Mutational analysis of a minibinder against a bacterial RNA polymerase sigma factor

The target was a bacterial RNA polymerase sigma factor, possibly a single domain of it, with the sequence: MVGKSSERPTKSGTRVARLRSTSTPAKVGAVVDSDQELMQRIGQGDRDACQLLVERHLDRILAFSERTLGNRSEAEEVSQEVFTRVWLHASRWKPTEAKVTTWLFRIAMNLCLNRIAKHRETTLEGRAEPASDQALPATQIAQKELSWHVNRALQELPEKQRIAINLCHYQGWKNSEAASIMNLSLEAVESLLARGRRGLKKKLSGIGPDLLQGET

The starting design was a minibinder of 72 residues: MKKKKKKKKKKERFAMRVLYKPQKLWRRIRKILKRINGGSNPDISYKIFRAFMFLTLESVMTAADKFYNSDK

Predicted starting complex, target first:
């Protein structure tokens, strides 16, 4: 017995057949603008692009500044100054000159150097602030313990040696890229690295070669 | 040409001056966060700092734009 009863092909003959149910994805994938595209948008006043650039690079800029200055609070201030300057100058930034990250690190380095020069004057006046934030909670000691020793030793290096090591070892810049950031010759950067590594090795005698293992 | 560079430096100096108050406010917030937890939680401090950064950037840039435009 065929149970195929005629079903009513009901057609809504009203005008409500206008359907917007296109399943076209409105936003396929996350927006992955290049740094160049973000900079162009920032130069046109696009605040969302500025927020995206900050989200993308703040952690690196903050880490670089903290390792250079030895002070998290000052590194936070430098980071604010970096991105304020980015906003102010984005309209003049040219995509063919250098990577956006090269430019960001140049700004951060110069701001750090200015602060270091000011602190050197204050120290010569006989007042050095102890940079002791208290020890971190025990659950976070392992990672910070190594970083604390390295950061202390780095703070005792001349600032350009410290910055060269920071750029090349911790931030992963090639020596030639660090030379562009520092506005130095490649030879000068290589000399800073060599002297910095020797000084660091002396200051970290109890920890020694393990900290310098990744170099080369 | 030199006049354009001087205006730009004035706007930049103004923006850096305006940034001083938000930077001071952040130092106070940071001290409070340390007291509340008996120590800092780095992840929470970073997220709060990033949010504070966005608000600060908006505020400073708005003030700098007003200053630059009113200079005419």
């Amino acid at each position: 017995m065929v149970g195929k009863s005629s079903e009513r092909p009901t057609k809504s003959g009203t005008r409500v057949a206008r359907l917007r149910s296109t399943s076209t994805p409105a936003k396929v994938g996350a927006v992955v603008d290049s740094d160049q595209e973000l900079m162009q948008r920032i130069g046109q006043g696009d605040r969302d692009a500025c927020q995206l650039l900050v989200e993308r690079h703040l952690d690196r800029i903050l880490a670089f500044s903290e390792r250079t200055l030895g002070n998290r609070s000052e590194a936070e201030e430098v980071s604010q100054e970096v991105f304020t300057r980015v906003w102010l100058h984005a309209s003049r930034w040219k995509p063919t000159e250098a990577k956006v990250t090269t430019w960001l690190f140049r700004i951060a380095m110069n701001l750090c150097l200015n602060r270091i020069a000011k602190h050197r004057e204050t120290t010569l006046e006989g007042r050095a602030e102890p940079a002791s934030d208290q020890a971190l909670p025990a659950t976070q000691i392992a990672q910070k313990e190594l970083s604390w020793h390295v950061n202390r030793a780095l703070q005792e290096l001349p600032e350009k040696q410290r910055i060269a090591i920071n750029l090349c070892h911790y931030q992963g810049w090639k020596n030639s890229e660090a030379a562009s950031i520092m506005n130095l010759s490649l030879e000068a950067v290589e000399s800073l690295l060599a002297r910095g590594r020797r000084g660091l090795k002396k200051k970290l005698s109890g920890i020694g070669p393990d900290l310098l293992q990744g170099e080369t | 040409m030199k006049k354009k560079k001087k205006k730009k430096k004035k706007k930049e100096r103004f923006a850096m001056r305006v940034l001083y108050k938000p930077q001071k406010l952040w130092r106070r917030i940071r001290k409070i966060l340390k007291r509340i937890n008996g120590g800092s939680n780095p992840d929470i401090s970073y997220k709060i700092f990033r949010a504070f950064m966005f608000l600060t950037l908006e505020s400073v840039m708005t003030a700098a734009d007003k200053f630059y435009n009113s200079d005419k």

All structures and binding outcomes described here were computed predictions, and none was measured.

The first variant carried E58->F in the second helix of the binder and was predicted to be beneficial. The glutamate had formed a salt bridge with target R47, whereas the phenylalanine lay against target Q51. In the binder's first helix, K11 gained contacts with target L88 and H89, while K8 lost target R92 and M16 lost target T84. The result suggested that the salt bridge was dispensable, and that a ring covering this part of the target helix served better than a charge. This variant became the parent.

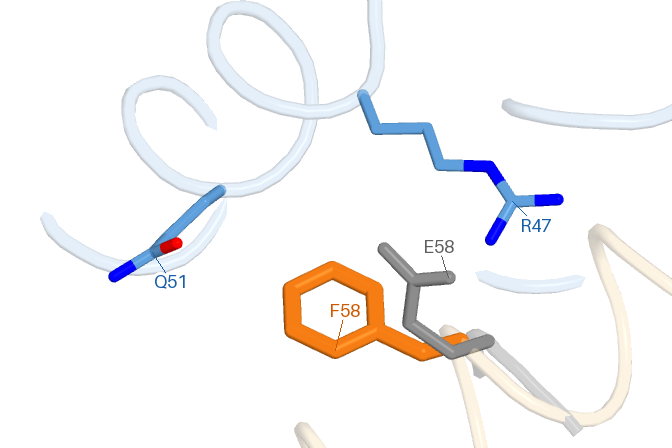
The E58->F site with target R47 and Q51, showing the old side chain in gray, the new one in orange and target residues in blue. In every panel, a dashed line is a polar contact in that particular model; the text goes by what most predictions agree on, which may be fewer bonds.

The next variant combined P22->M in the first helix with A64->L in the second, and the modelled interface improved. P22 had made no consistent contact and the methionine only grazed target Q80, while position 64 stayed at the fringe of target W87 and L88 as either residue. Elsewhere, binder K8 returned to target R92, binder A15 settled against target L88, and binder K11 gave up its recent gains. These contacts explained little. Proline lacks the amide hydrogen needed for helical hydrogen bonding and leucine suits helices well, so a more regular scaffold was one possible cause, although neither mutation was tested alone. Both were carried forward with F58 in the new parent.

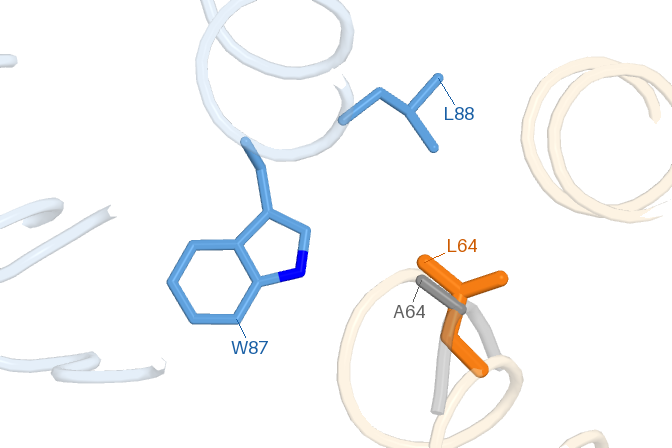
Binder mutation A64->L beside target W87 and L88.

Pairing F54->I with D71->N, both in the second helix, was predicted to be neutral. F54 had covered target Q51, V54 and E55, and the smaller isoleucine retained the first two. Position 71, near the binder's C terminus, had no stable contact in either form. A hydrophobic group beside target V54 appeared to be sufficient, and the parent was kept.

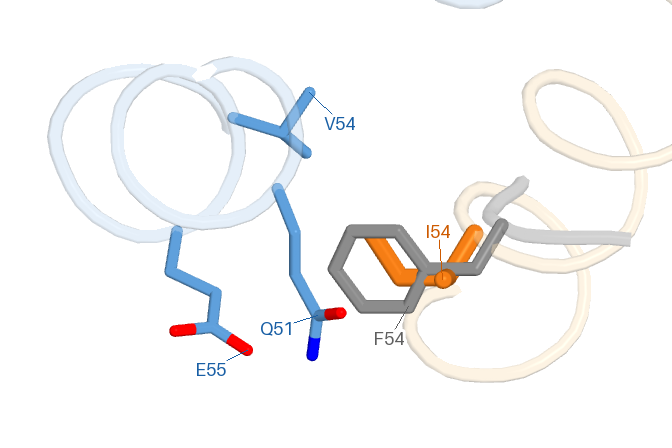
The F54->I site with target Q51, V54 and E55.

V60->H, in the second helix, gave a predicted loss. The valine had rested on target T84, and the histidine reached both T84 and W87. Binder L57 lost target T84 and binder K8 slipped off target R92, although contacts formed elsewhere with target L88 and L58. A larger, polar ring may have fitted poorly where a compact aliphatic group had met the threonine, since burying histidine is costly without a hydrogen-bonding partner. The mutation was discarded.

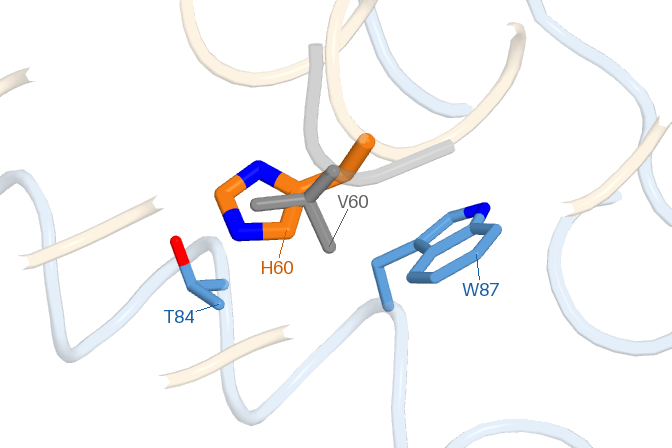
V60->H shown with target T84 and W87.

With K8->R in the first helix, the modelled interface neither improved nor deteriorated. Both side chains lay against target R92, so the exchange preserved the contact along with the proximity of two positive charges. An added contact between binder E12 and target L88 brought no evident benefit, and the parent retained lysine.

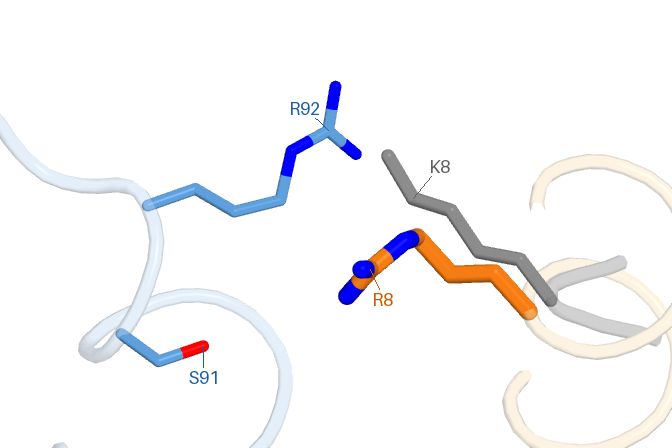
The K8->R site with target S91 and R92.

A variant carrying Y20->R in the first helix and M53->L in the second was predicted to be neutral. Y20 had no lasting partner, whereas the arginine formed a salt bridge with target E81 but also approached target R85, so attraction and repulsion may have offset each other. M53 had contacted target S79, Q80 and F83; the leucine kept Q80 and turned toward target V54 and L58, trading one partly hydrophobic surface for another. Neither mutation was adopted.

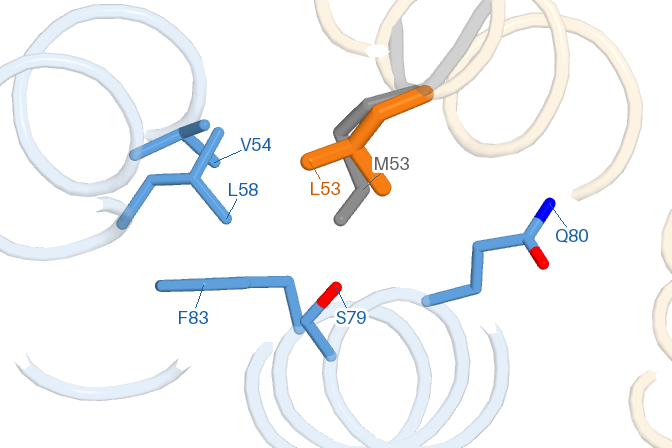
M53->L among target V54, L58, S79, Q80 and F83.

F54->I was then made alone and produced no predicted gain or loss. Isoleucine again held target Q51 and V54 without reaching E55, and binder M53 picked up target L58. Together with the earlier pair, this indicated that position 54 did not require an aromatic ring. The parent was unchanged.

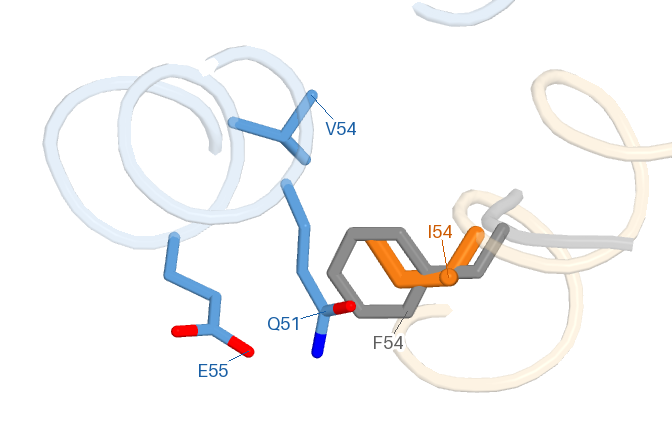
Binder F54->I next to target Q51, V54 and E55.

The second-helix mutation M61->I was predicted to be neutral. Methionine had spanned target R47, C50 and W87, and the shorter, branched isoleucine kept R47 and W87 but not C50. One helical turn away, binder L57 lost target T84. The hydrophobic contact that remained was apparently enough, but the variant did not replace the parent.

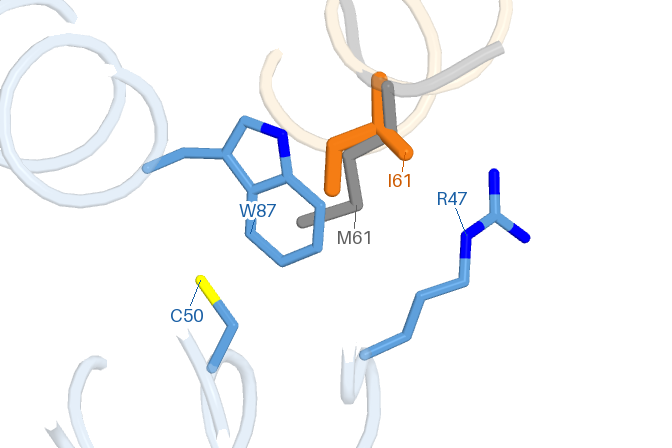
The M61->I site with target R47, C50 and W87.

When P42->R was combined with M61->I, both in the second helix, the modelled interface was about as favorable as the parent's. P42 had no persistent contact, and the arginine came near the like charge of target R72. I61 again lacked target C50, which binder L57 took up while leaving target F83 and T84. Binder T56 also came to lie against target Q80, and binder M53 lost target S79. The hydrophobic face of this helix thus seemed able to redistribute its contacts at little cost. Neither mutation was retained.

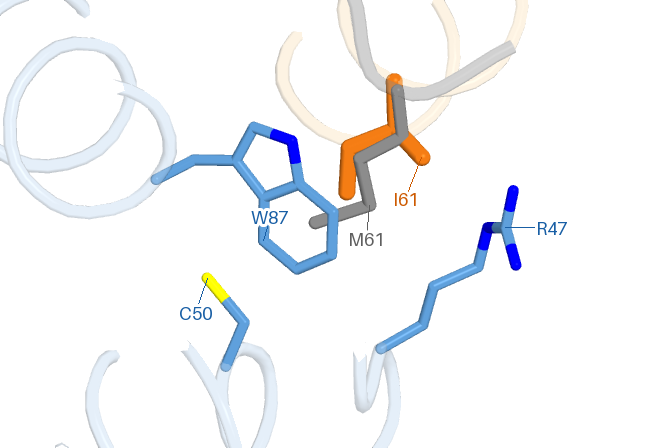
M61->I viewed against target R47, C50 and W87.

The combination of L19->V in the first helix and L57->W in the second gave a large predicted loss. L19 had extended across target Q80, E81 and T84, but valine reached only T84. L57 had sat on target F83 and T84, whereas tryptophan lay against target R47, C50 and W87. Binder V60 shifted from target T84 to W87, binder M16 lost target R85, and the hydrogen bond from binder T62 to target R47 disappeared. New contacts, including a hydrogen bond from binder Q23 to target E81, did not compensate. Shortening one central side chain while enlarging another probably disturbed the seating of both helices, although this variant could not apportion the effect. It was rejected.

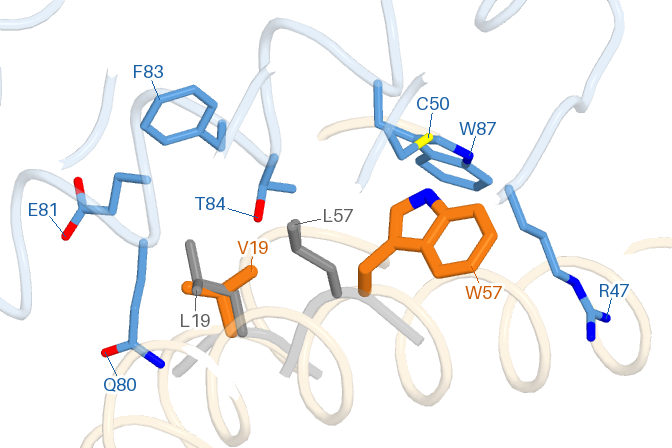
L57->W and L19->V with target R47, C50, Q80, E81, F83, T84 and W87.

K8->R together with K34->L, both in the first helix, was predicted to be neutral. Arginine stayed beside target R92 as lysine had, and position 34 did not reliably engage the target as either residue. The new leucine therefore seemed to have no target surface to bury, and the parent stood.

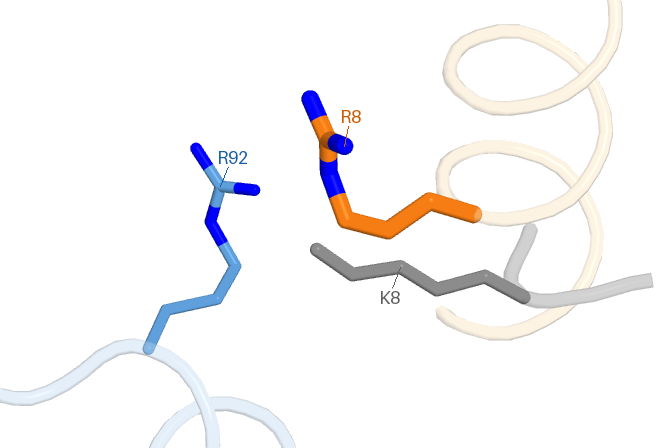
Binder K8->R beside target R92.

Combining K8->R with M61->I left the prediction essentially unchanged. Position 8 remained next to target R92, and I61 contacted target R47 and W87 without C50. As in the pairing of M61->I with P42->R, binder L57 moved from target F83 and T84 to C50, and binder T56 leaned on target Q80. Two individually neutral mutations were thus also neutral together, and neither was kept.

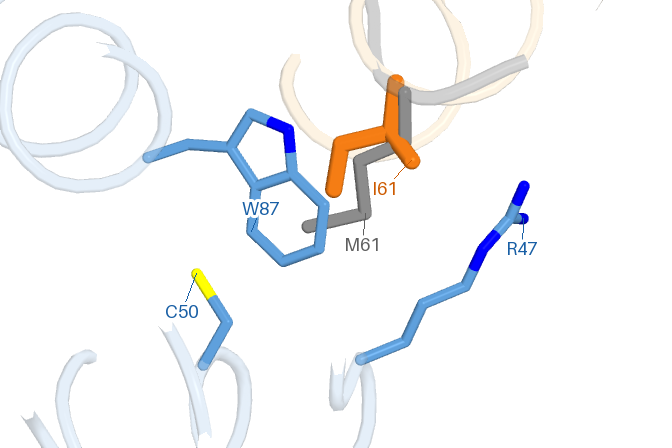
Target R47, C50 and W87 around binder M61->I.

On its own, M53->L was predicted to be neutral. Leucine once more exchanged target S79 and F83 for target V54 and L58 while holding Q80, and binder R50 gained target L58. Position 53 lay within reach of two target helices, and hydrophobic contact weighted toward either appeared to serve equally. Methionine remained in the parent.

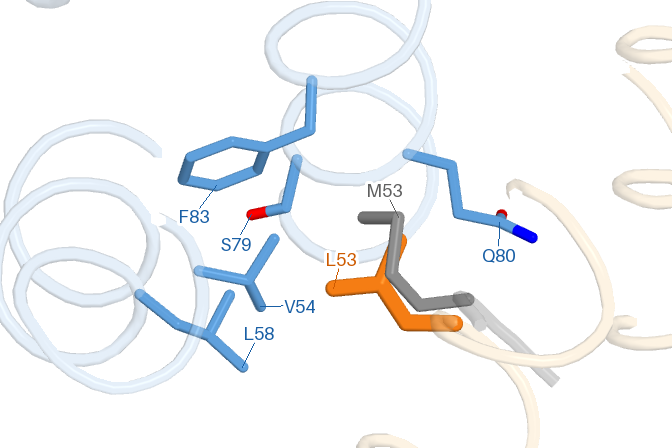
The M53->L site with target V54, L58, S79, Q80 and F83.

The double mutation F54->I and M61->I brought neither a predicted gain nor a loss. I54 relinquished target E55 and I61 target C50, while binder L57 left target F83 and T84. Meanwhile, binder M53 traded target S79 for L58, and binder Y46 and T56 settled against target D59 and Q80, respectively. These adjustments may have balanced the shorter reach of the isoleucines. The parent was again retained.

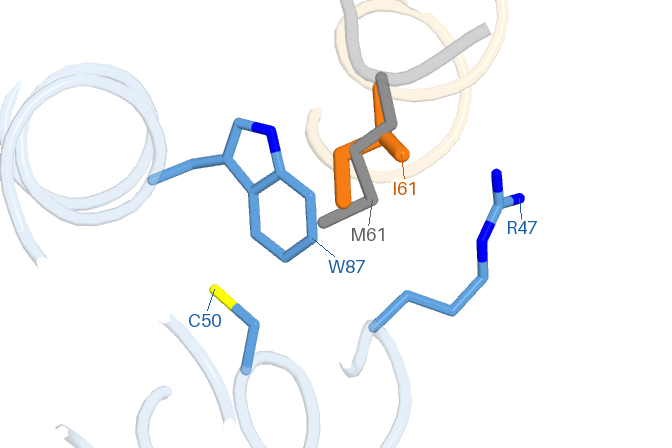
Binder M61->I shown with target R47, C50 and W87.

P42->R alone was predicted to be neutral. Where proline had made no regular contact, arginine formed a salt bridge with target E66 and sat close to target R72; binder L57 also lost target T84. As at position 20, the new positive charge met both an acidic and a basic neighbor, which may explain why the salt bridge gave no advantage. The mutation was not carried forward.

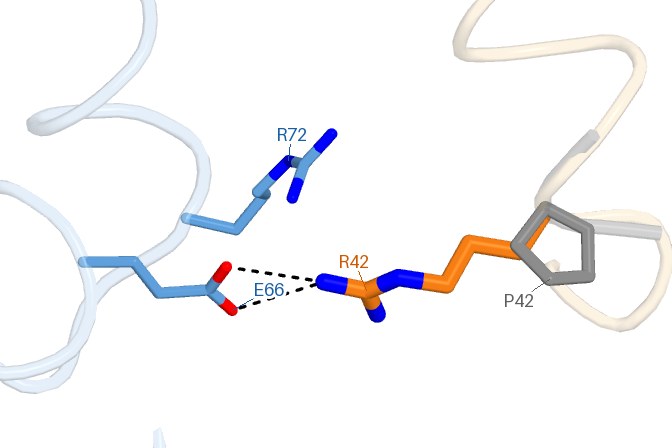
The P42->R site with target E66 and R72.

With V60->A, the modelled interface deteriorated. Alanine did not maintain the contact that valine had made with target T84, and a new contact between binder R50 and target L88 did not make up for it. Since histidine had also been deleterious, position 60 appeared to need a nonpolar side chain large enough to reach the threonine but still compact. Valine was kept.

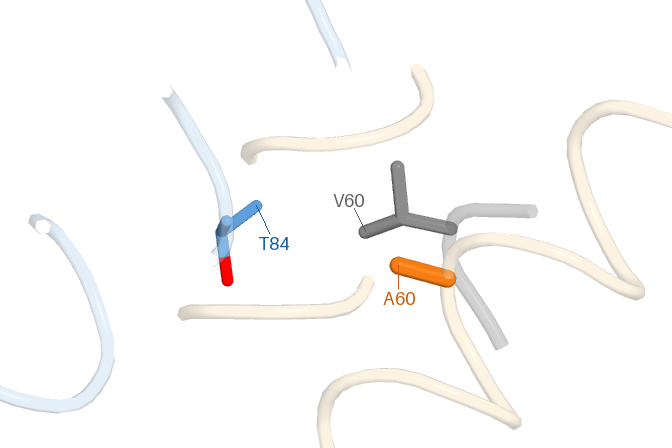
Binder V60->A beside target T84.

L57->W as a single mutation was predicted to be deleterious. Tryptophan again left target F83 and T84 for R47, C50 and W87, the patch occupied in the parent by binder M61. M61 lost target R47 and C50, and binder T62 again lost its hydrogen bond to R47. Because L57 had left F83 and T84 in several neutral variants, that departure alone was an unlikely cause, and crowding around target R47 by the bulky indole was more plausible. The loss was smaller than with L19->V present, which suggested that shortening L19 had added to the damage in that background. The variant was discarded.

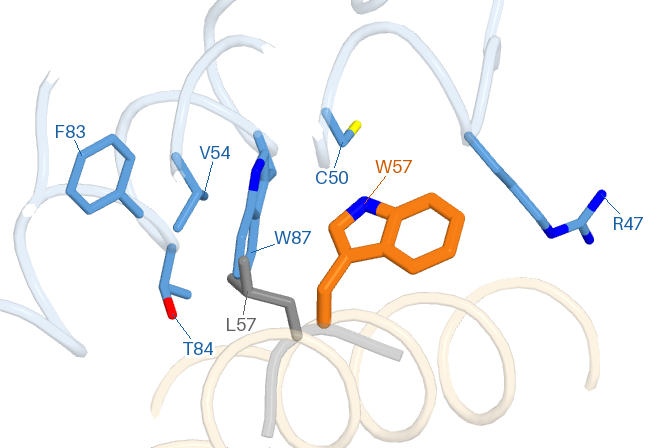
L57->W among target R47, C50, V54, F83, T84 and W87.

The best design overall was therefore the second variant, which carried P22->M, E58->F and A64->L. It represented a large predicted gain over the starting design, and its interface was modelled with confidence. Its sequence was: MKKKKKKKKKKERFAMRVLYKMQKLWRRIRKILKRINGGSNPDISYKIFRAFMFLTLFSVMTALDKFYNSDK

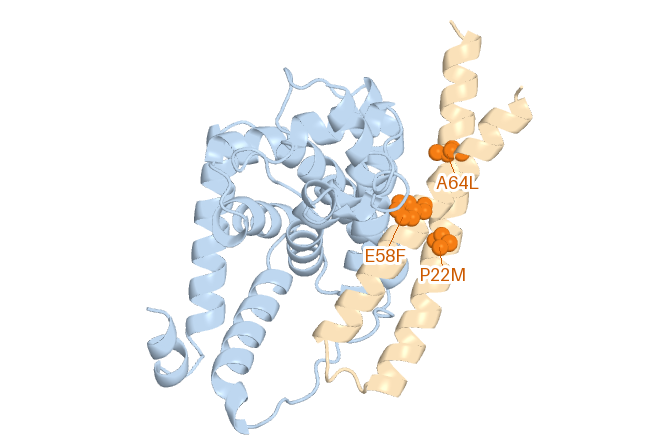
The whole final complex, with the target in pale blue, the binder in pale orange and side chains that differ from the start as orange spheres.

Taken together, the predictions favored a binder that laid the nonpolar faces of two helices across the target, centered on target Q80, F83 and T84. Binder A15, M16 and L19 supplied this surface from the first helix, and F49, M53, F54, L57, V60 and M61 from the second. Polar contacts, none tested by direct mutation, completed it. Binder E12, R27, R30 and D65 formed salt bridges with target R85, E77, E76 and R47, respectively, and binder Q23, W26, Y46, T56 and T62 made hydrogen bonds to the target's E77 backbone, E76, D59, Q80 and R47.

The models preferred phenylalanine to glutamate at binder position 58, a compact aliphatic residue at 60, and leucine at 57 and probably at 19, with M22 and L64 favored as a pair. Positions 53, 54 and 61 each accepted another medium-sized hydrophobic residue. Nothing was gained from arginines placed among mixed target charges, or from variants that altered the non-contacting positions 34 and 71. The predictions argued against a bulky ring at 57, especially alongside a shorter residue at 19, and against either a very small or a larger polar side chain at 60.